# A minibinder on the helical face of a sigma-70 factor

The surface under study belongs to an RNA polymerase sigma-70 factor from Allomuricauda. It is mostly helical, a spread of aliphatic and aromatic side chains bordered by arginines and glutamates. A 66-residue minibinder of three helices covers it. All structures and binding effects here come from computation, not measurement.

Target sequence: MPENDQELLSRLQNDDEVAYKWIYSRYAEKLFLYAMNILKHQEICEDIIQNVFIQLWEKRKENNITHLKPYLYQSVKFQVFKSFRNQHFKQEDLTRLNLVDASLNASRQIEFDELESLINSLVDKLTPKCREIFIMSRFEEKSNKQIAEELGMSIQTVKNQVSKAIKKLREQMTQEQIVIYPIIIFMLTL

Starting binder: MNSEETKKHIKFALKYLILITDNEDIVKALRKLKKKIDKSKSDDAVEEIKEEFYDVVSAFLDDESK

Predicted starting complex, target first:
């Protein structure tokens, strides 16, 4: 008998197919209804739920999943967004998405502040040289050529340092923070 | 949401994406759009920028899904 999501997640990450089936039983209908409230297209929503669970299994060890329920709902939002991109969406479709997501807006406001604070703290942990180059590139929006000229280094060295900084930031971020949050931010513009 | 709130959210999104994106073509598109939003003065300009923002977010997500 599965007790809680943290136990199921741990078992899933150890290749436990029974845990996978329990996660499906617990969430599939709820996720389907969530997608249906937005898209109102049964066959598309069925495909979305199927893809979410296929990805959960395939990437169970590659993902830094800390909380199962938020991960699954954010994965559905991503698939819904891809569905909009692959089809001509209507204003009422976007309005429905905003209304469904409005129930989460208070927590999302807090999440934006937390995300900004996280980024600043991660930048502070970069080595002084790497941080200087990253700030010039991403905060001051200088080209790689400008940075190379100002610091007396090759353009390739600048590119390598920026890539290194971004990799270090991403190592401390979840896939939800990298992938789902841009979708959430976009939806707030609607 | 009014145009000023829309601009605020787009500016935040562009800042965030620029910080985490390693793909130089996407960074270039994000920077161009950020410049456009900073200079925008009409509701029509903001609506055009929203469509470009959707395209750039879609490109980012495609790049991340690889």
């Amino acid at each position: 008998m599965p007790e809680n999501d943290q136990e199921l997640l741990s078992r899933l990450q150890n290749d436990d197919e029974v845990a996978y089936k329990w996660i499906y039983s617990r969430y599939a209908e709820k996720l389907f209804l969530y997608a249906m409230n937005i898209l109102k297209h049964q066959e598309i929503c069925e495909d979305i739920i199927q893809n979410v669970f296929i990805q959960l299994w395939e990437k169970r060890k590659e993902n830094n999943i800390t909380h199962l329920k938020p991960y699954l709902y954010q994965s559905v939002k991503f698939q819904v967004f891809k569905s909009f991109r692959n089809q001509h969406f209507k204003q009422e479709d976007l309005t429905r998405l905003n209304l469904v997501d409005a129930s989460l807006n208070a927590s999302r406001q807090i999440e934006f502040d937390e995300l900004e604070s996280l980024i600043n703290s991660l930048v502070d942990k970069l080595t002084p040289k790497c941080r200087e180059i990253f700030i010039m590139s991403r905060f001051e929006e200088k080209s790689n050529k400008q940075i190379a000229e100002e610091l007396g280094m090759s353009i390739q060295t600048v590119k390598n340092q920026v890539s290194k900084a971004i990799k270090k930031l991403r190592e401390q971020m979840t896939q939800e923070q990298i992938v789902i949050y841009p979708i959430i931010i976009f939806m707030l513009t609607l | 949401m009014n145009s000023e709130e829309t601009k605020k959210h787009i500016k935040f999104a562009l800042k965030y994406l620029i910080l985490i994106t390693d793909n130089e073509d996407i960074v270039k598109a994000l920077r161009k759009l950020k410049k456009k939003i900073d200079k925008s003065k009409s509701d029509d300009a903001v609506e055009e920028i929203k469509e470009e923002f959707y395209d750039v977010v879609s490109a980012f997500l495609d790049d991340e899904s690889k």

Each round makes changes to the incumbent, the best binder so far, and is judged against it.

## The loop after helix 1 and the face of helix 3

Round 1 makes K11→R, D22→Y, K50→Y and S58→M. Binder D22 hydrogen-bonds to target S163 and touches I166, while K50 bonds to the target's T189 backbone. S58 grazes target F81 and R85, and K11 has no lasting partner. Swapping in these changes is predicted to make a stronger binder, and it becomes the incumbent. Y22 lies against target S163, I166 and R170, and Y50 against T189 and L190; R11 and M58 hold no contact. Broad rings may suit these spots better than the hydrogen bonds they replace, though no change is tested alone.

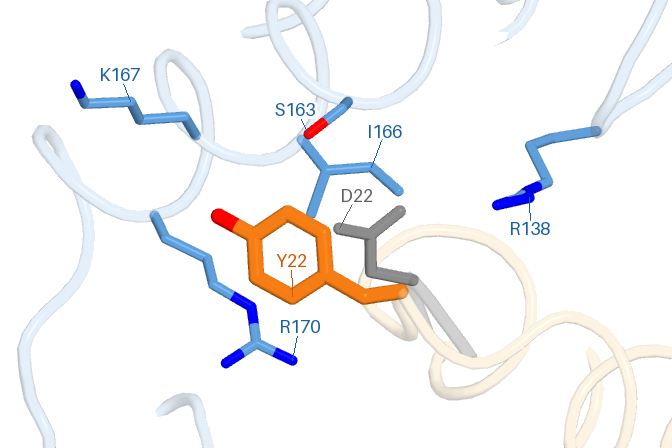
D22→Y beside target S163, I166 and R170, with the old side chain gray, the new one orange and target residues blue. Each close-up shows one of several predicted models, with close polar atoms joined by dashes; a bond that most other predictions lack is treated as absent in the text.

Round 2 tries V27→W and Y54→M. V27 rests on target R138, and Y54 on target I38 and F186. The computed result is much weaker binding. W27 still meets R138, but M54 keeps only F186. Methionine may fill the tyrosine's space poorly, or tryptophan may be too bulky.

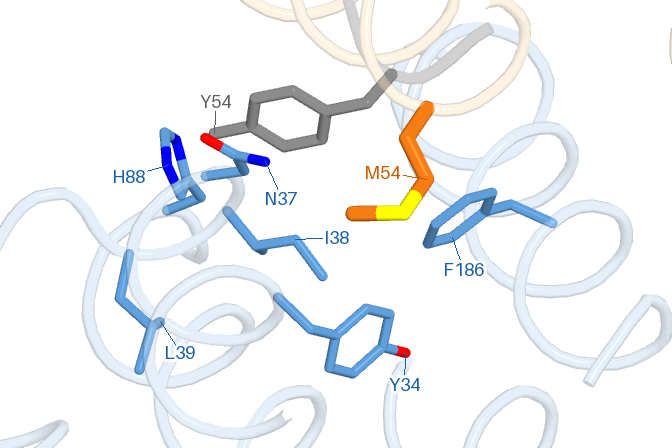
Y54→M near target I38 and F186.

## Helix 1 and its flanks

Round 3 combines F12→L, A13→L, Y16→H and F53→I. F12 touches target F112, L115 and I185; A13 also meets I185, and F53 meets F186. Y16 nestles among target L115, I119, M173 and P182 and bonds to the Q177 backbone. This binder is predicted to stick about as well as the incumbent, which stays. In a shifted pose, L12 keeps only F112 and H16 loses M173, while I53 holds F186. L13 reaches target P182 and F186, perhaps offsetting the losses.

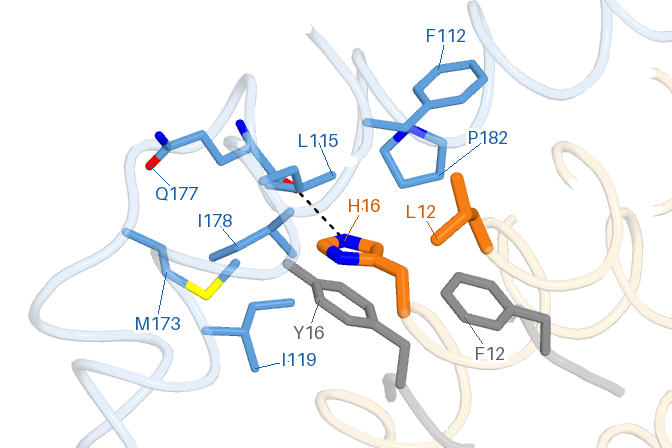
Y16→H and F12→L among target F112, L115, I119 and P182.

Round 4 brings I18→E, I20→W, E24→Q and Y54→M. The backbones of I18 and I20 hydrogen-bond to target R138 and R170, respectively, and I20 touches M173 and I178. E24 forms a salt bridge with R138, and Y54 spans target I38 and F186. With these changes, modelled binding weakens. The binder moves, and W20 adds target L169, but E18 sits near the like charge of E141, the salt bridge goes, and M54 again lacks I38. Those costs probably outweigh the extra packing.

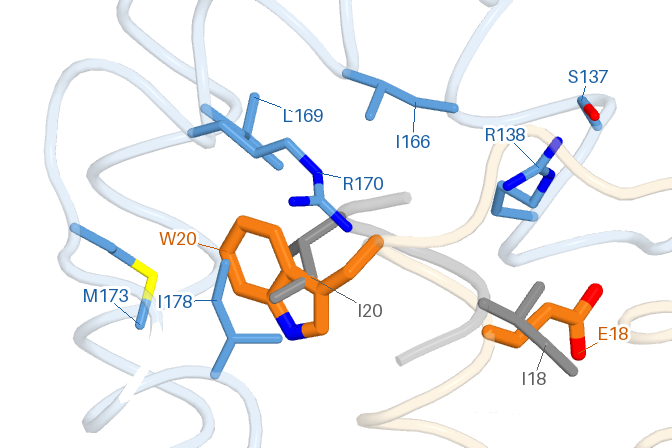
I20→W and I18→E with target R138, L169, R170 and M173.

Round 5 tests H9→V, Y22→E, F53→A and E64→K. H9 touches target F112 and T189, Y22 covers S163, I166 and R170, F53 meets F186, and E64 pairs with R170. Swapping these in is expected to leave a weaker binder. V9 and A53 keep their partners in an altered pose. E22 bonds to S163 but leaves R170, and K64 puts a positive charge beside that arginine. Giving up both holds on R170 is a plausible cause.

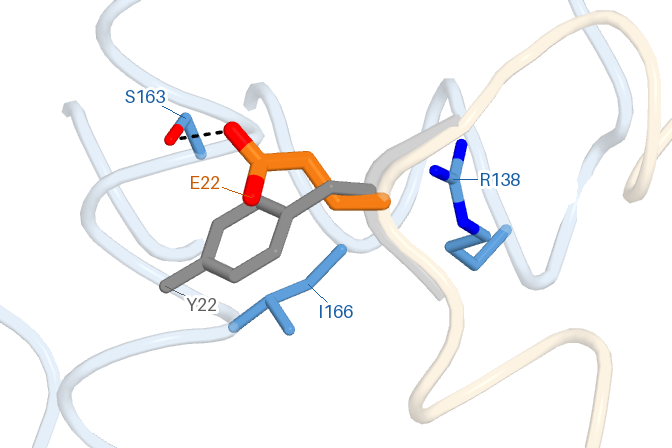
Y22→E by target R138, S163 and I166, with the old binder superposed on the new pose.

Round 6 pairs I18→E with I20→D, where helix 1 ends against target R138, R170, M173 and I178. Predicted binding is far weaker. The binder cannot be placed reliably, so there are no new contacts to read. Aspartate is probably costly to bury against M173 and I178, and E18 may again be repelled by target E141.

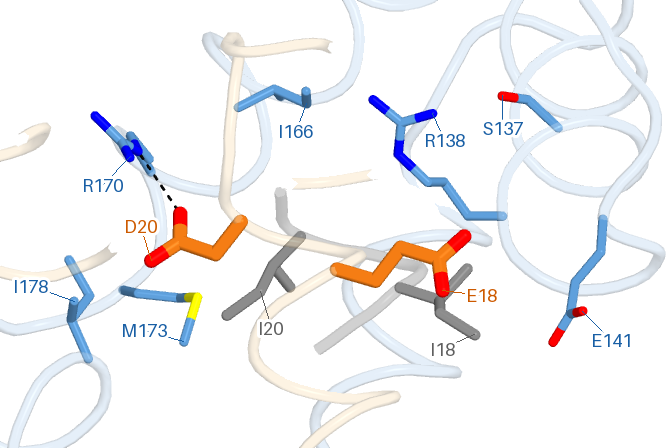
I20→D and I18→E near target R138, E141, M173 and I178.

Round 7 makes F12→Y and F53→V. F12 lies across target F112, L115 and I185, and F53 on F186. The binder bearing both is modelled to hold about as well as the incumbent, and is not kept. It settles differently, with Y12 on F112 alone and V53 on target T189. Binder H9 and I10 pick up target L188, and L14 picks up I185, which may compensate.

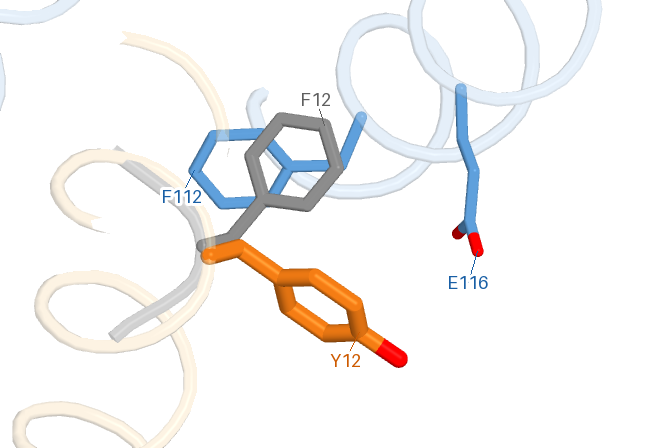
F12→Y by target F112 and E116, with the old binder overlaid on the new pose.

## The loop and helix 3 along the hydrophobic patch

Round 8 tries Y22→H and F53→T, replacing the ring over target S163, I166 and R170 and the ring on F186. With this pair, predicted binding weakens. The binder repositions; H22 trades S163 for target K167, and T53 stays on F186. Histidine may cover the site less well than tyrosine. Since isoleucine and valine at 53 appear in level results, threonine's polarity may also cost something.

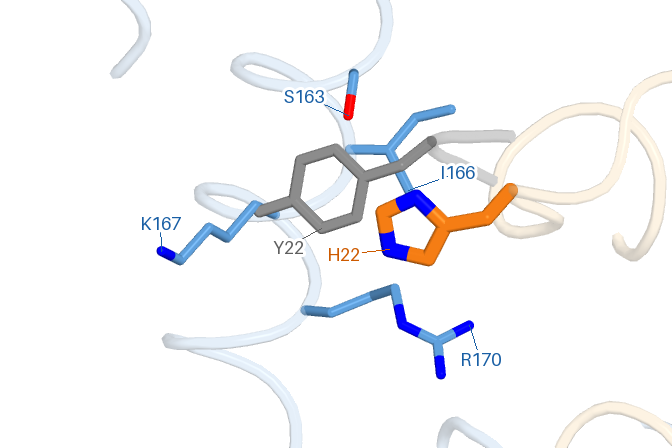
Y22→H among target S163, I166, K167 and R170.

Round 9 combines K15→R, E24→I, Y54→L and L61→F. K15 and E24 form salt bridges with target E116 and R138, respectively. Y54 touches target I38 and F186, and L61 touches I183. Swapping in this set gives a weaker binder in the prediction. R15 keeps its bridge, and F61 adds target F78, F81 and V179. However, I24 cannot pair with R138 and L54 loses I38, echoing round 4 and perhaps cancelling that gain.

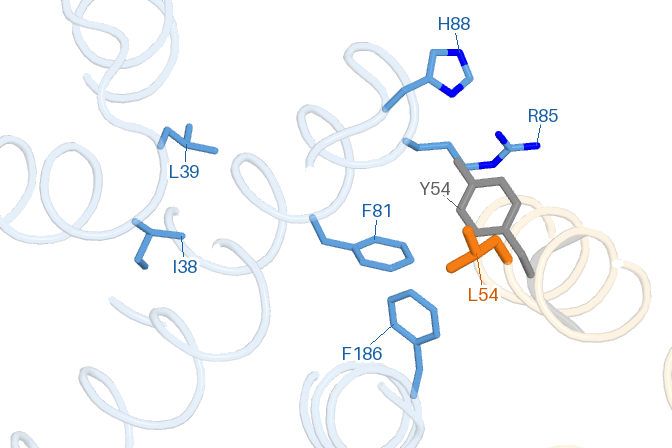
Y54→L near target I38, F81, R85 and F186.

Round 10 tests A13→N and E64→K. A13 sits against target I185, and E64 pairs with R170. The calculation returns weaker binding. N13 stays on I185, while K64 finds no stable partner. Either a polar amide in hydrophobic surroundings or the broken salt bridge could be responsible.

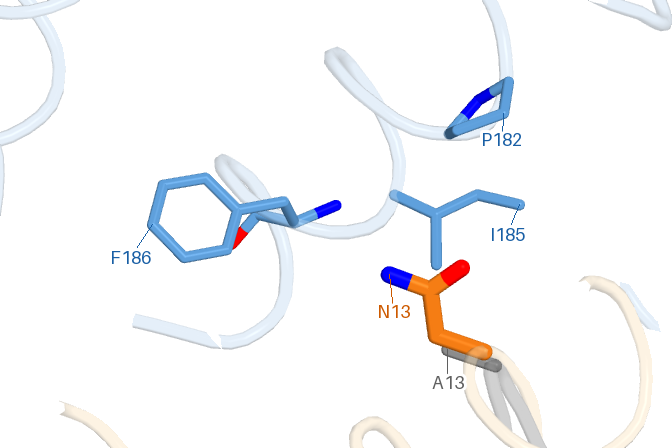
A13→N beside target P182, I185 and F186.

## The center of the interface and the binder's ends

Round 11 makes Y16→S, L19→N, I20→Y and Y54→V. Y16 fills the site by target L115, I119 and P182, and L19 touches F134, R138 and F139. I20 meets target M173 and I178, and Y54 meets I38 and F186. This binder is predicted to stick far worse than the incumbent. No trustworthy arrangement emerges. Small polar side chains at 16 and 19 likely strip away central hydrophobic contact, though the other changes may contribute.

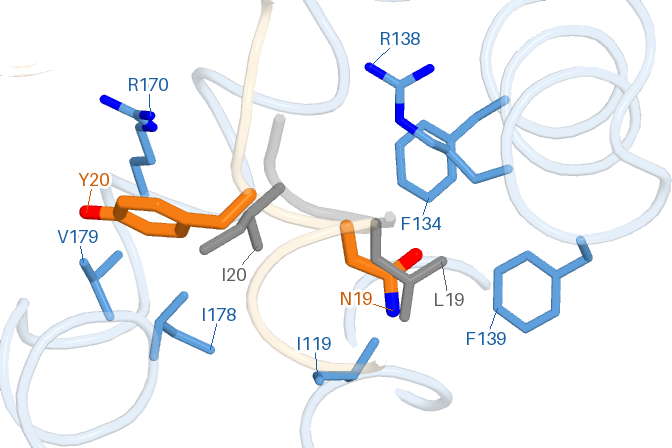
I20→Y and L19→N near target F134, F139, R170 and I178.

Round 12 pairs M1→L with E47→L. M1 touches target T189, and E47 has no regular contact. With both, computed binding holds roughly steady, and the incumbent stays. L1 lands on target I38, which L47 only brushes. These peripheral positions seem to contribute little.

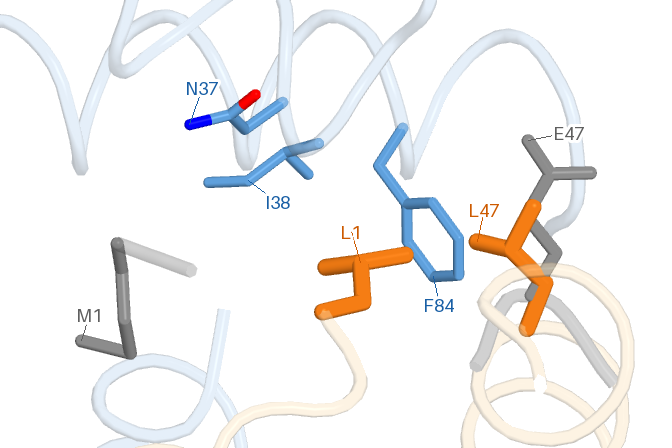
M1→L and E47→L near target N37, I38 and F84, with the old binder superposed on the new pose.

Round 13 brings L19→F, E24→K, L61→M and E64→P. L19 lies against target F134, R138 and F139, and L61 against I183. E24 and E64 pair with target R138 and R170, respectively. Swapping these in is predicted to leave a much weaker binder. F19 adds target I119 and M61 keeps I183, but both salt bridges vanish. Their loss is a likely cause, and proline may also disturb the end of helix 3.

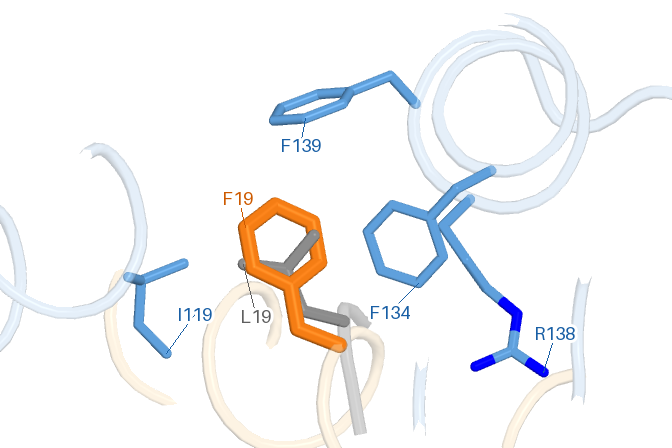
L19→F among target I119, F134, R138 and F139.

## The target's tail and the charged rim

Round 14 tries H9→R and R31→F. H9 touches target F112 and T189. R31 bonds to the target's S137 backbone and touches E141, but lies near the like charge of R138. The pair is computed to bind more tightly and becomes the incumbent. R9 keeps both contacts and adds a hydrogen bond to the backbone of target L188. F31 gives up the S137 bond and rests on R138 and E141. The added bond, relief of repulsion, or both may explain the gain.

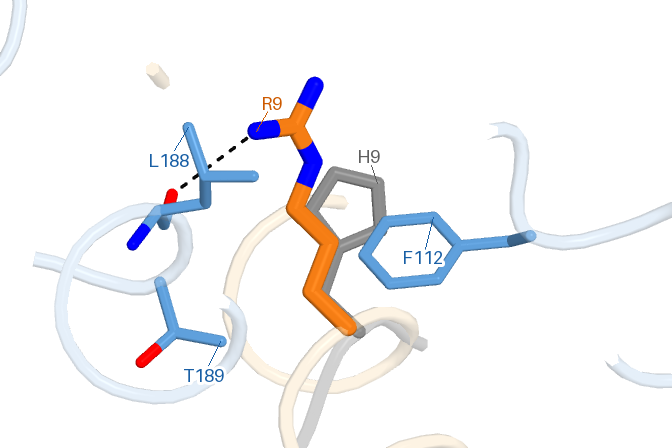
H9→R with target F112, L188 and T189.

Round 15 makes T6→R and V57→L. T6 hardly reaches target T189, and V57 touches F81. The binder bearing them is predicted to stick better than the incumbent, and takes its place. R6 hydrogen-bonds to the T189 backbone, while L57 spans target F81, P182 and F186. Extra reach probably helps, toward a backbone carbonyl in one case and into a hydrophobic hollow in the other.

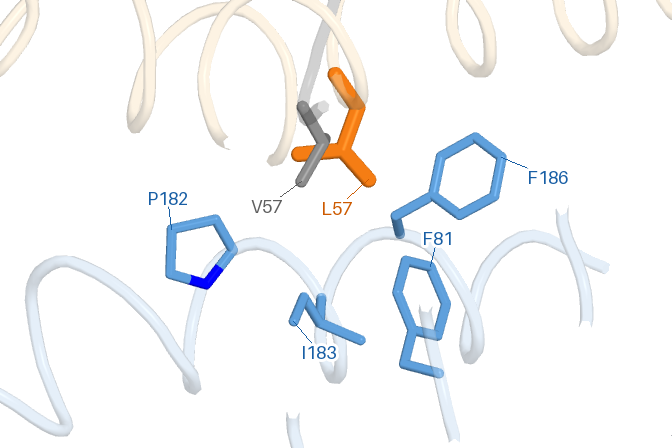
V57→L among target F81, P182, I183 and F186.

Round 16 combines T21→S, F31→A, F60→W and E64→V. T21's backbone bonds to target R138, F31 covers R138 and E141, F60 touches P182, and E64 pairs with R170. With these changes, expected binding weakens. S21 keeps the bond, and both W60 and V64 reach target V179. But A31 scarcely meets E141 and the R170 bridge is gone, losses that the new contacts apparently do not repay.

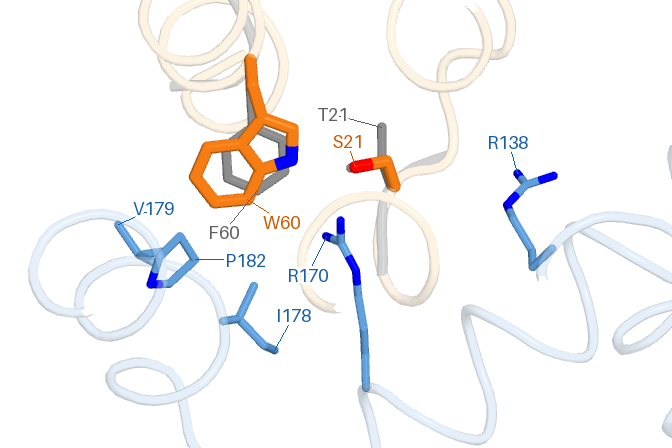
F60→W and T21→S with target R138, V179 and P182.

## The hydrophobic contacts of helices 1 and 3

Round 17 tests F12→L and L57→K. F12 touches target F112, L115, E116 and I185, and L57 sits among F81, P182 and F186. Swapping in the pair yields a far weaker binder in the model. L12 loses I185, and K57 lies against target I183 and F186, away from F81 and P182. Because F12→L is part of round 3's level result, the charge in a hydrophobic site is the likelier cause.

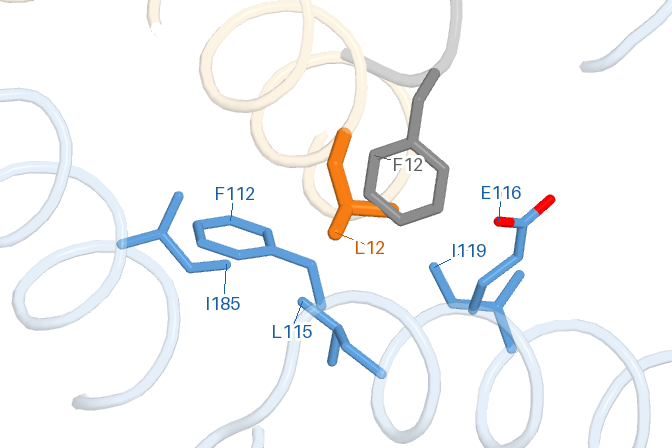
F12→L among target F112, L115, E116 and I185.

Round 18 makes I10→Y, Y16→H, Y22→M and K35→N. I10 touches target T189, and Y16 contacts L115, I119, Y181, P182, I185 and the Q177 backbone. Y22 covers target S163, I166 and R170, and K35 pairs with E141. Computed binding is much weaker. Y10 stays on T189, but H16 loses I119, Y181 and I185, M22 trades R170 for K167, and N35 makes a hydrogen bond in place of the salt bridge. H16 is tolerated in round 3, so accumulated losses are a better explanation than that change alone.

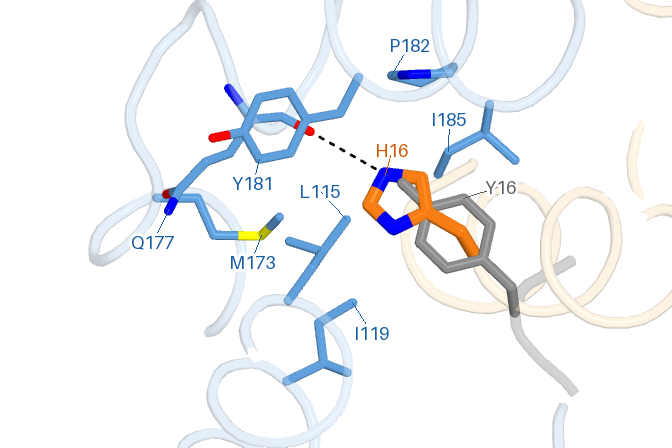
Y16→H among target L115, I119, Y181, P182 and I185.

## What the target favors

The best design overall comes from round 15 and is predicted to bind far better than the start. It carries T6→R, H9→R, K11→R, D22→Y, R31→F, K50→Y, V57→L and S58→M.

Final binder: MNSEERKKRIRFALKYLILITYNEDIVKALFKLKKKIDKSKSDDAVEEIYEEFYDVLMAFLDDESK

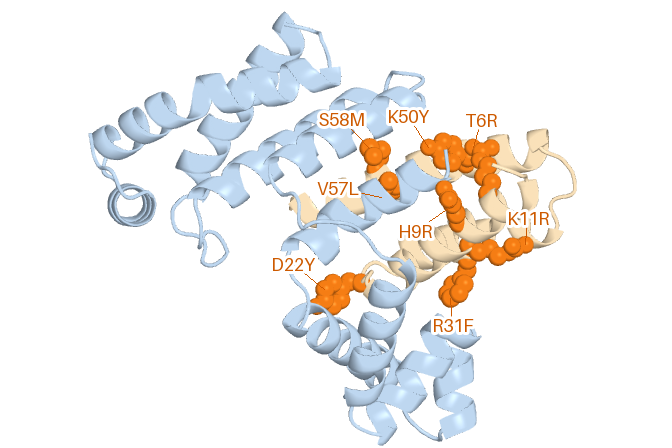
The whole final complex, target in pale blue and binder in pale orange, with side chains that differ from the start as orange spheres.

The predictions favor a hydrophobic center: binder Y16, L19 and I20 against target L115, I119, F134, F139, M173 and I178, and binder L57 against target F81, P182 and F186. They favor tyrosine at binder positions 22 and 54, where every replacement belongs to a losing round, and accompany gains with rings at 31 and 50. Binder positions 12 and 53 appear more flexible, provided they keep some hydrophobic bulk.

At the rim, the predictions favor binder arginines at 6 and 9, reaching the backbone of target T189 and L188, and glutamates at 24 and 64, near target R138 and R170. They disfavor charged or small polar side chains in the center, like charges facing each other, and sacrificing a salt bridge for extra packing. Since every round bundles changes, these preferences for single positions remain inferences.